# Minibinder replacements against a bacterial sugar fermentation stimulation protein homolog

The target was a bacterial sugar fermentation stimulation protein homolog.

Target sequence: MKLSPALIEGKLLRRYKRFLADVALPGGEIMTIHCPNTGSMKNCWEENTPCWYSDSGNPKRKYRHTLEITTTPEGAKAGVNTGRANHLVEEAITSGVVVELQGYDALRREVKYGEENSRIDILLEGDAGACYVEVKNVTLAEGARGMFPDAVSTRGTKHLRELEKLAKSGVRAVLFYCVQHDQIATVEAAADIDPAYAEALTQALKSGVEVIAYRAKLDAEEICLIEPVPFLPAQ

Starting binder: MSEESKRLVREIRELFVEALELVRENGVDPPTSLGRRVYVYVDPKDPESLRRLLEPYREYYREVRERVRRKRR

In silico complex, binder last:
């Protein structure tokens, strides 16, 4: 995804109330912006470090600007706008970057399915059948180890059980880790943070759910998925 | 997880981390050679599934080194 206009650099002062961040501008003025990440943002930001934000240009929005990229305590860039994850994955599929998800004729987003009013992030369709893709944004890192989730996620566990049901019925079901972090080299379940998620993932994999993980390139002009990274068992 | 499995996970992680460091230090584009083969189900109780991942990651590392060599030329 090319970003036009390019993201604006500031200095991240704090994140608060889950949806707000304070940013220092070059002239010293402090601006409150939208923080689009509903998770803990553990290990993915640090006070008084560079950040990059977007301007929606929409005067009807209470917070016109959105936090997009942070600097982690280890100096990595992390993409914290979880709202971009589905678009980044869609772009990577349609451009051919995600070799594992080629051979389909159509892609739809935010599709309802099943009897429980479930919604899949991406649905791929073609002559050979359908592929259901659930997308998770990954920014939690310890060194090069990327982990999901960054806090207990009952929604994440529910999504795994839904993917497992699809796989058991003979439908292709994929958990896609969108790694918006430029230093993560591997992905694993955050078993210490969310053991229920880790167990549900193990069961989903045994039932035929696939895991795919791709790492992003991130700068002020572009955010895009560029390469696969391995999913490995948690230590 | 068995000691063999822990060693295999450590080896795979080290190969990829070293490759990423080379990509960053030398400003090369990372390879796409990992493809579909690296997303096969991995059972932490079965070291054979981890062994099947080793050669794809060794190949990735070799490709990164080749790209670095070409750029330094």
């Amino acid at each position: 995804m090319k970003l036009s206009p390019a993201l604006i650099e500031g200095k991240l002062l704090r994140r608060y109330k889950r949806f707000l961040a304070d940013v220092a501008l070059p002239g010293g003025e402090i601006m409150t912006i939208h923080c689009p990440n509903t998770g803990s943002m553990k290990n993915c930001w640090e006070e008084n470090t560079p950040c990059w934000y977007s301007d929606s240009g929409n005067p009807k929005r209470k917070y016109r600007h959105t936090l997009e990229i942070t600097t982690t305590p280890e100096g990595a860039k992390a993409g914290v706008n979880t709202g971009r994850a589905n678009h980044l994955v869609e772009e990577a599929i349609t451009s051919g970057v995600v070799v594992e998800l080629q051979g389909y004729d159509a892609l739809r987003r935010e599709v309802k399915y099943g009897e429980e009013n479930s919604r899949i992030d991406i649905l791929l369709e073609g002559d050979a059948g359908a592929c259901y893709v659930e997308v998770k944004n990954v920014t939690l890192a310890e060194g090069a180890r990327g982990m999901f989730p960054d806090a207990v996620s009952t929604r994440g566990t529910k999504h795994l059980r839904e993917l497992e049901k699809l796989a058991k019925s003979g439908v292709r079901a994929v958990l896609f880790y969108c790694v918006q972090h430029d230093q993560i080299a591997t992905v694993e379940a955050a078993a210490d943070i969310d053991p229920a998620y880790a167990e549900a993932l193990t069961q989903a994999l045994k039932s035929g759910v696939e895991v795919i993980a791709y790492r992003a390139k991130l700068d002020a002009e572009e955010i895009c998925l560029i390469e696969p990274v391995p999913f490995l068992p948690a230590q | 997880m068995s000691e063999e499995s822990k060693r295999l996970v450590r080896e795979i992680r080290e190969l990829f981390v070293e490759a990423l460091e080379l990509v960053r230090e030398n400003g090369v584009d990372p390879p796409t050679s990992l493809g579909r083969r690296v997303y096969v189900y991995v059972d932490p109780k079965d070291p054979e599934s981890l062994r099947r991942l080793l050669e794809p990651y060794r190949e990735y590392y070799r490709e990164v080194r080749e790209r670095v060599r070409r750029k330094r030329r």

All structures and effects came from comparing computed models of the complex, and none was measured.

Mutant 1. With Val17→Ile + Arg24→Thr, predicted binding was poorer than for the starting binder, which served as the first parent. Both positions lay in the binder's first helix. Val17 had only grazed target Ala144 and Ala185. Arg24 had hydrogen-bonded to the backbone of target Asp182 and rested against Gln183, close to the like-charged Arg215. Threonine was probably too short to do the same, but the mutant had no reliable pose, and the two replacements could not be judged separately.

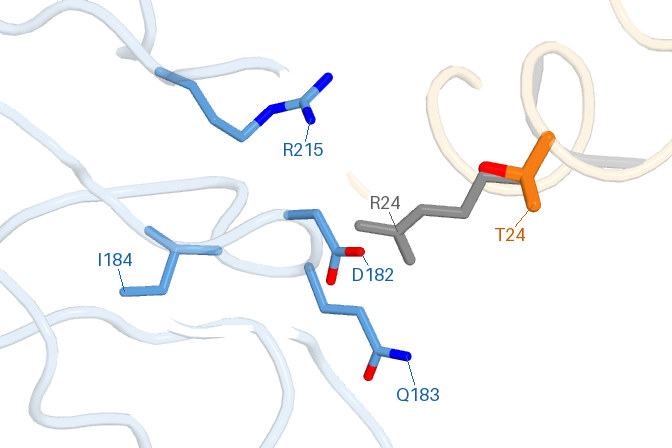
Arg24→Thr laid onto the parent's pose near target Asp182, Gln183 and Arg215, with the old side chain gray, the new one orange and target residues blue. In every panel, a dashed line is a polar contact in that particular model; the text counts only contacts that most of the models share.

Mutant 2. Relative to the parent, Phe16→Arg + Val17→Arg gave a poorer predicted binder. Phe16, in the first helix, had sat against a nonpolar patch formed by target Ala185, Val229 and Pro230, with Val17 at its edge. The mutant could not be placed on the target with confidence. Two positive charges facing this patch were plausibly costly to bury, though either replacement might have caused the loss.

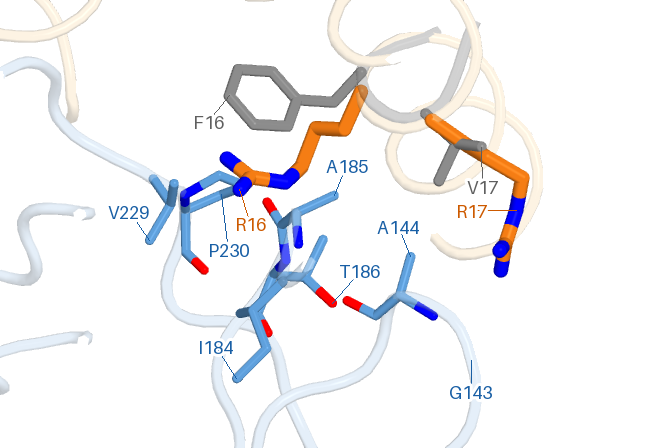
Phe16→Arg + Val17→Arg laid onto the parent's pose near target Ala144, Ala185, Val229 and Pro230.

Mutant 3. The Arg37→Ala + Tyr57→Phe variant was predicted to bind far more tightly than the parent. Position 37, in the binder's long loop, made no steady target contact as either residue. Position 57, in the second helix, lay against target Pro230 with or without its hydroxyl. Elsewhere, the binder's Phe16, Arg36 and Leu50 lost their packing against target Val229, Glu100 and Pro233, respectively. These contacts did not explain the gain, and neither replacement could be credited alone. Both were carried forward in the new parent.

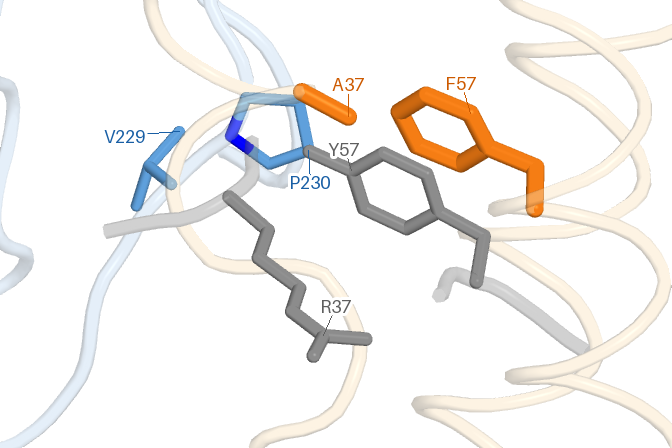
Arg37→Ala + Tyr57→Phe, shown with target Val229 and Pro230.

Mutant 4. With Arg36→Tyr in place, the binder was expected to bind far worse. This loop arginine had no steady target contact in the parent, yet the tyrosine variant yielded no dependable pose. Removing a positive charge near target Glu100 may have mattered, but the contacts offered no direct explanation.

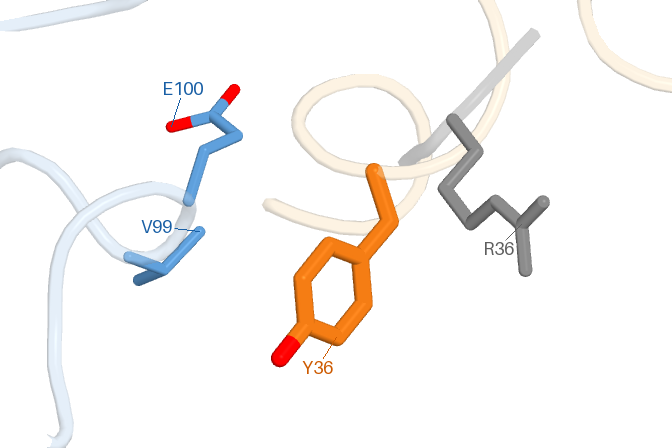
Arg36→Tyr, shown with target Val99 and Glu100.

Mutant 5. When Leu34→Ala was made, predicted binding was much poorer. Neither side chain at this loop position touched the target consistently. The binder's Phe16 and Leu50 even regained their packing against target Val229 and Pro233, so the contacts did not account for the result. The leucine may have helped hold the binder's own loop in shape.

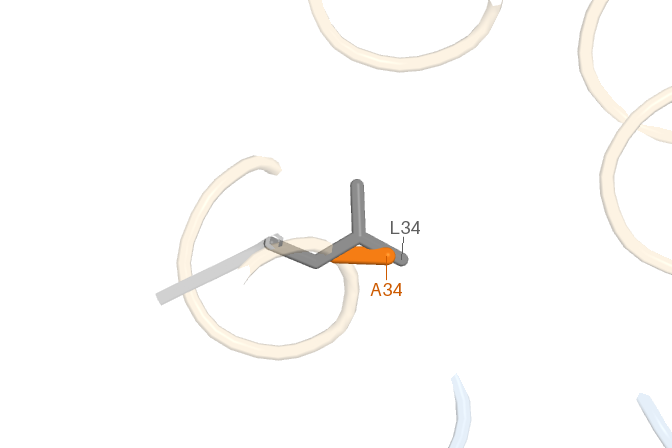
Leu34→Ala, with no target residue near enough to be drawn.

Mutant 6. Compared with the parent, Phe16→Ile + Leu20→Ala made a far poorer predicted binder. On the first helix, Ile16 kept the phenylalanine's contacts with target Ala185 and Pro230 and added Thr186, whereas Ala20 only brushed the Ala185 that leucine had covered. The binder shifted on the target, and its Arg13 exchanged a hydrogen bond to target Thr186 for one to the Pro233 backbone. Shrinking two neighboring nonpolar side chains probably left this helix face less well seated, although their separate shares were unknown.

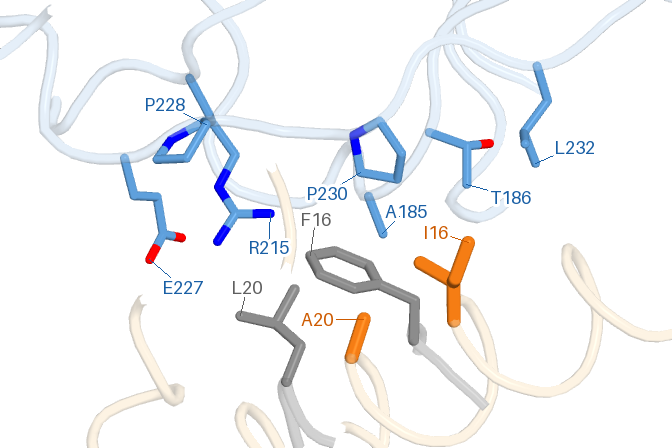
Phe16→Ile + Leu20→Ala, shown with target Ala185, Thr186, Arg215 and Pro230.

Mutant 7. Taken alone, Arg24→Met was predicted to bind much less tightly than the parent, and it gave no trustworthy pose. Methionine kept a long, flexible side chain and removed the charge near target Arg215, but it could not donate the arginine's hydrogen bond to the Asp182 backbone. Together with the threonine of mutant 1, this suggested that the position needed both reach and a polar tip.

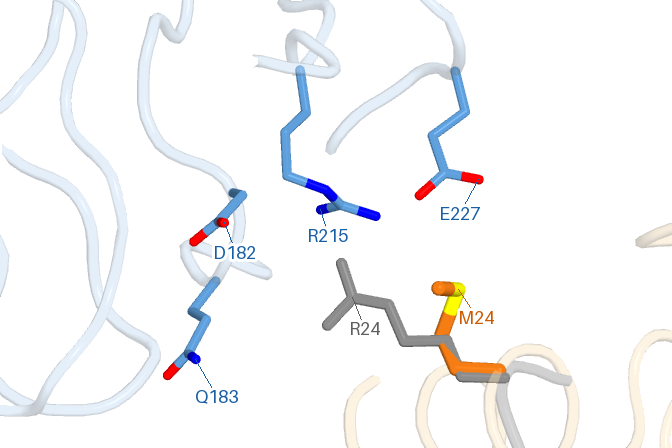
Arg24→Met laid onto the parent's pose near target Asp182, Gln183 and Arg215.

Mutant 8. With Leu20→Tyr + Phe57→Tyr in place, modelled binding was far worse. In the parent, Leu20 had rested on target Ala185 and Phe57 on Pro230, while the mutant had no convincing placement. Tyr20 may have been too bulky for its site, and the restored hydroxyl at position 57 may have suited a nonpolar contact poorly. The starting binder had docked with Tyr57, which cast more suspicion on Tyr20 without isolating it.

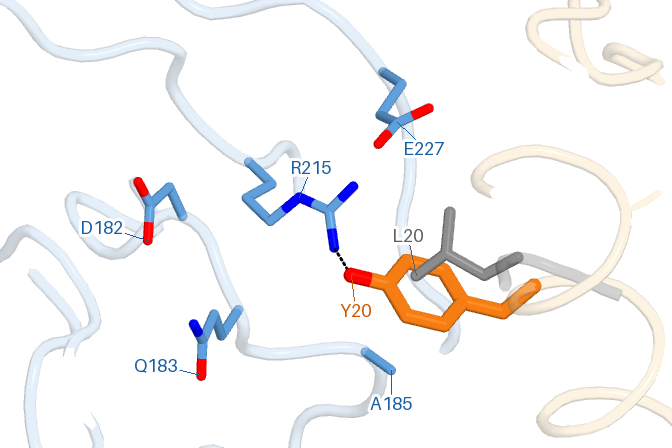
Leu20→Tyr, shown with target Gln183, Ala185 and Arg215.

Mutant 9. When Tyr41→Trp was made, predicted binding was comparable, and the parent was retained. This loop tyrosine had lain against Thr202, Leu205 and Lys206 on a target helix. Tryptophan kept Leu205 and Lys206 but lost Thr202. Either aromatic ring apparently could cover the leucine and the nonpolar stem of the lysine, with no advantage to the larger one.

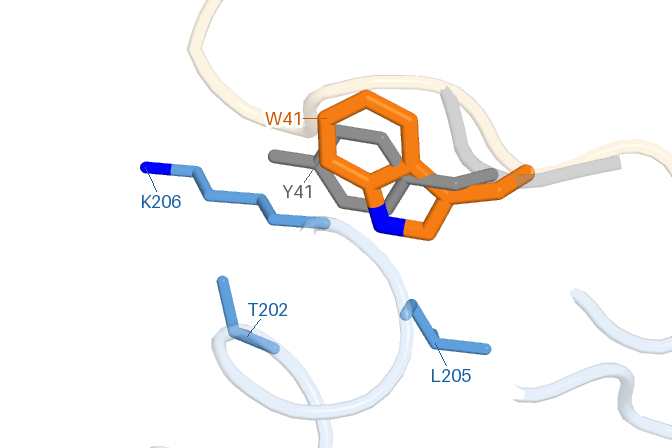
Tyr41→Trp, shown with target Thr202, Leu205 and Lys206.

Mutant 10. Relative to the parent, Leu54→Phe gave a better predicted binder and was carried forward. The leucine, in the second helix, had made no steady target contact, whereas phenylalanine reached target Leu232. Binder Phe16 also regained target Val229, and Phe57 extended onto Pro228 and Val229. The larger ring seemed to fill out the nonpolar surface facing the target's C-terminal stretch, outweighing the loss of the hydrogen bond from binder Arg13 to target Thr186.

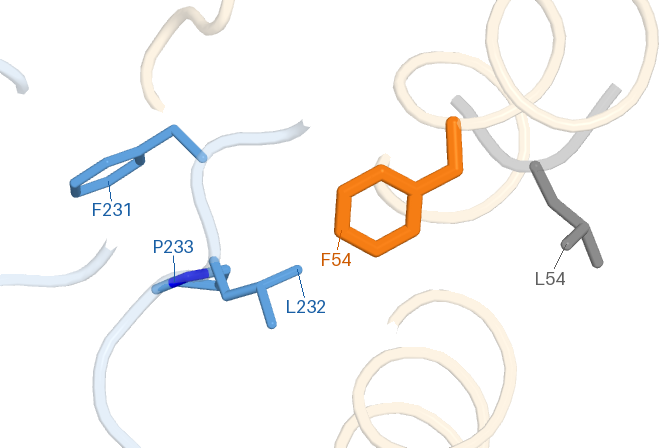
Leu54→Phe near target Phe231, Leu232 and Pro233, with the parent laid onto the new pose.

Mutant 11. The Pro31→Met variant was expected to bind far less tightly than the parent. The loop proline had no lasting contact with the target, yet without it the binder lacked a credible pose. Proline restricts backbone movement, so a flexible methionine may have loosened the loop. The contacts themselves did not reveal a cause.

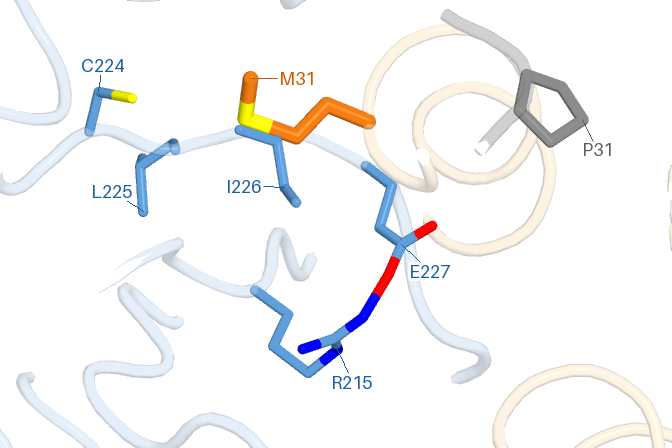
Pro31→Met laid onto the parent's pose near target Arg215, Leu225, Ile226 and Glu227.

Mutant 12. With Val9→Leu + Tyr41→Trp in place, predicted binding was far worse. In the first helix, Val9 had touched target Leu232 and Pro233, but leucine kept only Pro233. Trp41 retained target Leu205 and Lys206 and added Thr202. The pose moved, and the backbone hydrogen bond from binder Ala37 to target Glu100 disappeared, as did Arg13's packing against target Thr186. Because Trp41 had been roughly neutral in an earlier parent, the longer side chain at position 9 was the likelier cause.

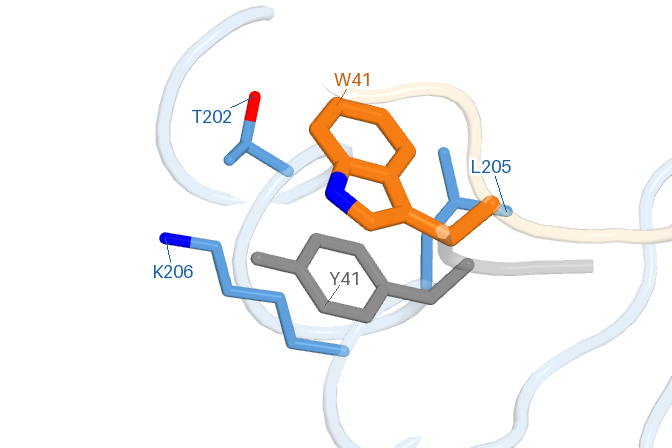
Tyr41→Trp as part of the double mutant, shown with target Thr202, Leu205 and Lys206.

Mutant 13. When Arg36→Ile was made, the modelled binding was much poorer. The loop arginine had only skimmed target Glu100. Isoleucine settled against target Pro228 instead, while binder Phe57 lost its hold on Pro228 and Val229. The new nonpolar contact thus seemed to come at the expense of existing ones. As with the tyrosine of mutant 4, losing a flexible, positive side chain near Glu100 may also have contributed.

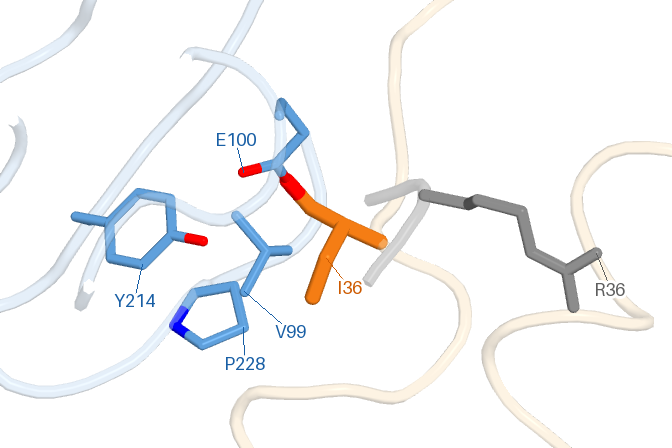
Arg36→Ile, shown with target Val99, Glu100 and Pro228.

Mutant 14. Compared with the parent, Met1→Ala + Arg13→Trp made a far poorer predicted binder, with no reliable pose. The N-terminal Met1 had leaned on target Pro233 and Gln235. Arg13, in the first helix, had formed a salt bridge with target Glu188 and lain against Thr186, Leu232 and the like-charged Arg145. Tryptophan could not supply that salt bridge, and alanine lacked methionine's reach, so either replacement could have contributed.

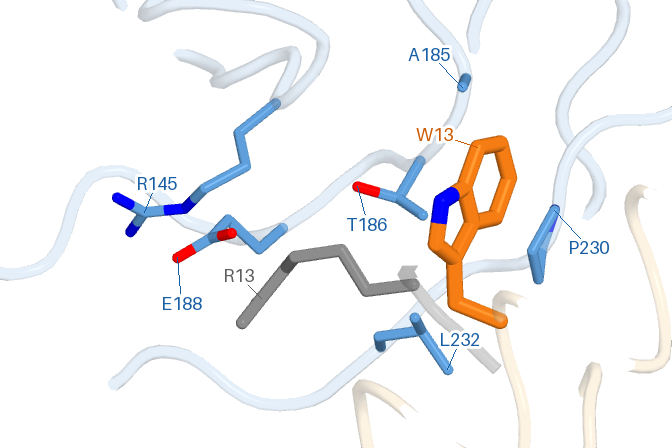
Arg13→Trp, shown with target Arg145, Thr186, Glu188 and Leu232.

Mutant 15. Taken alone, Val17→Ala was predicted to bind more tightly than the parent, and it was carried forward. Like valine, alanine made only glancing contact with target Ala144 and Ala185, but binder Ile12 now reached target Pro230. The smaller residue may have let the first helix settle more snugly, and alanine also favors helices more than valine does. The larger residues in mutants 1 and 2 fitted this reading, although both had come with another replacement.

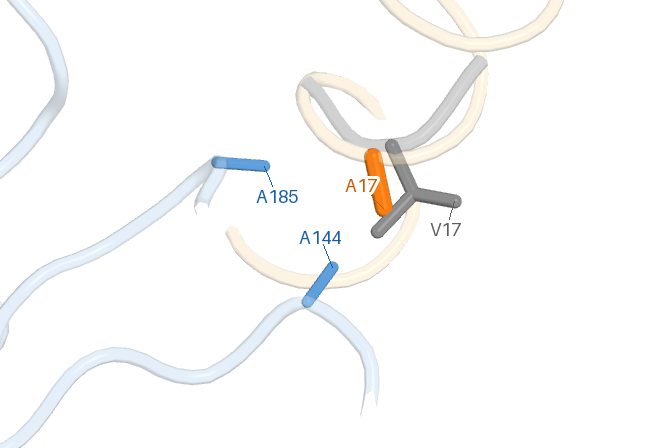
Val17→Ala, shown with target Ala144 and Ala185.

Mutant 16. With Phe16→Tyr in place, the binder was expected to bind far worse. Tyrosine kept target Ala185 and Pro230 but traded Val229 for Thr186. The binder shifted, pulling its Met1 off target Pro233 and Gln235 and its Val9 off Leu232. The nonpolar patch probably had little room for an added hydroxyl. Along with the arginine and isoleucine tried earlier in double mutants, this suggested a close fit to phenylalanine's shape and chemistry.

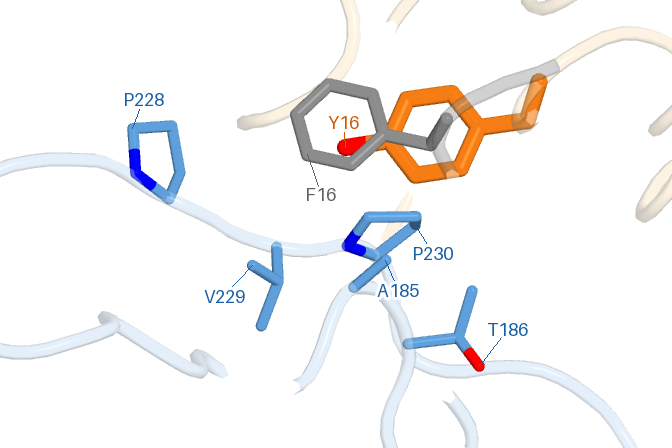
Phe16→Tyr, shown with target Ala185, Thr186, Val229 and Pro230.

The best design overall was mutant 15, carrying Val17→Ala + Arg37→Ala + Leu54→Phe + Tyr57→Phe. It had a confidently modelled interface and was predicted to bind far better than the starting binder.

Final binder: MSEESKRLVREIRELFAEALELVRENGVDPPTSLGRAVYVYVDPKDPESLRRLFEPFREYYREVRERVRRKRR

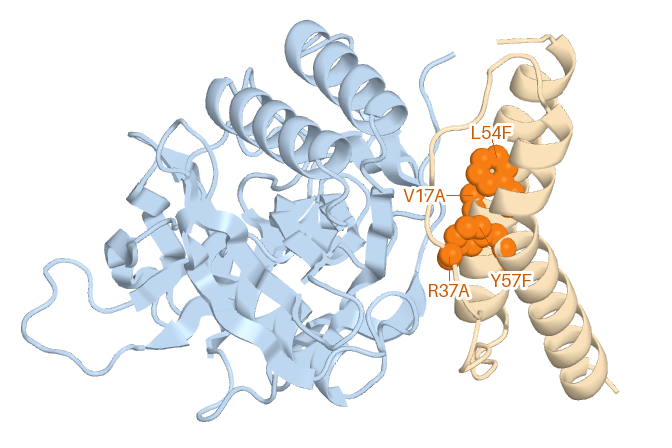
The whole final complex, with the target pale blue, the binder pale orange and side chains that differ from the start as orange spheres.

The predictions favored close nonpolar packing against target Ala185 and the stretch from Pro228 to Pro233. On the binder, this meant phenylalanines at 16 and 54, Phe57 (introduced together with Ala37), aliphatic Val9, Ile12 and Leu20, and a small residue at 17. At the polar margins, they favored keeping Arg13 opposite target Glu188, Arg24 beside Gln183 and Arg36 near Glu100.

In the final model, the binder's loop formed the other main contact. The Ala37 backbone hydrogen-bonded to target Glu100, Val38 lay against Glu210 and Ile212, and Tyr39 made a backbone hydrogen bond with Val211 while covering Leu205 and Phe231. Position 41 accepted either tyrosine or tryptophan against target Leu205 and Lys206.

The predictions argued against a hydroxyl at binder position 16 and against the uncharged residues tried at 24 and 36. Less certainly, since these came in pairs, they disfavored charge at 16 and 17, extra bulk at 9 and 17, and resizing Leu20. They also favored keeping Pro31 and Leu34, which appeared to matter even when they made no steady contact with the target.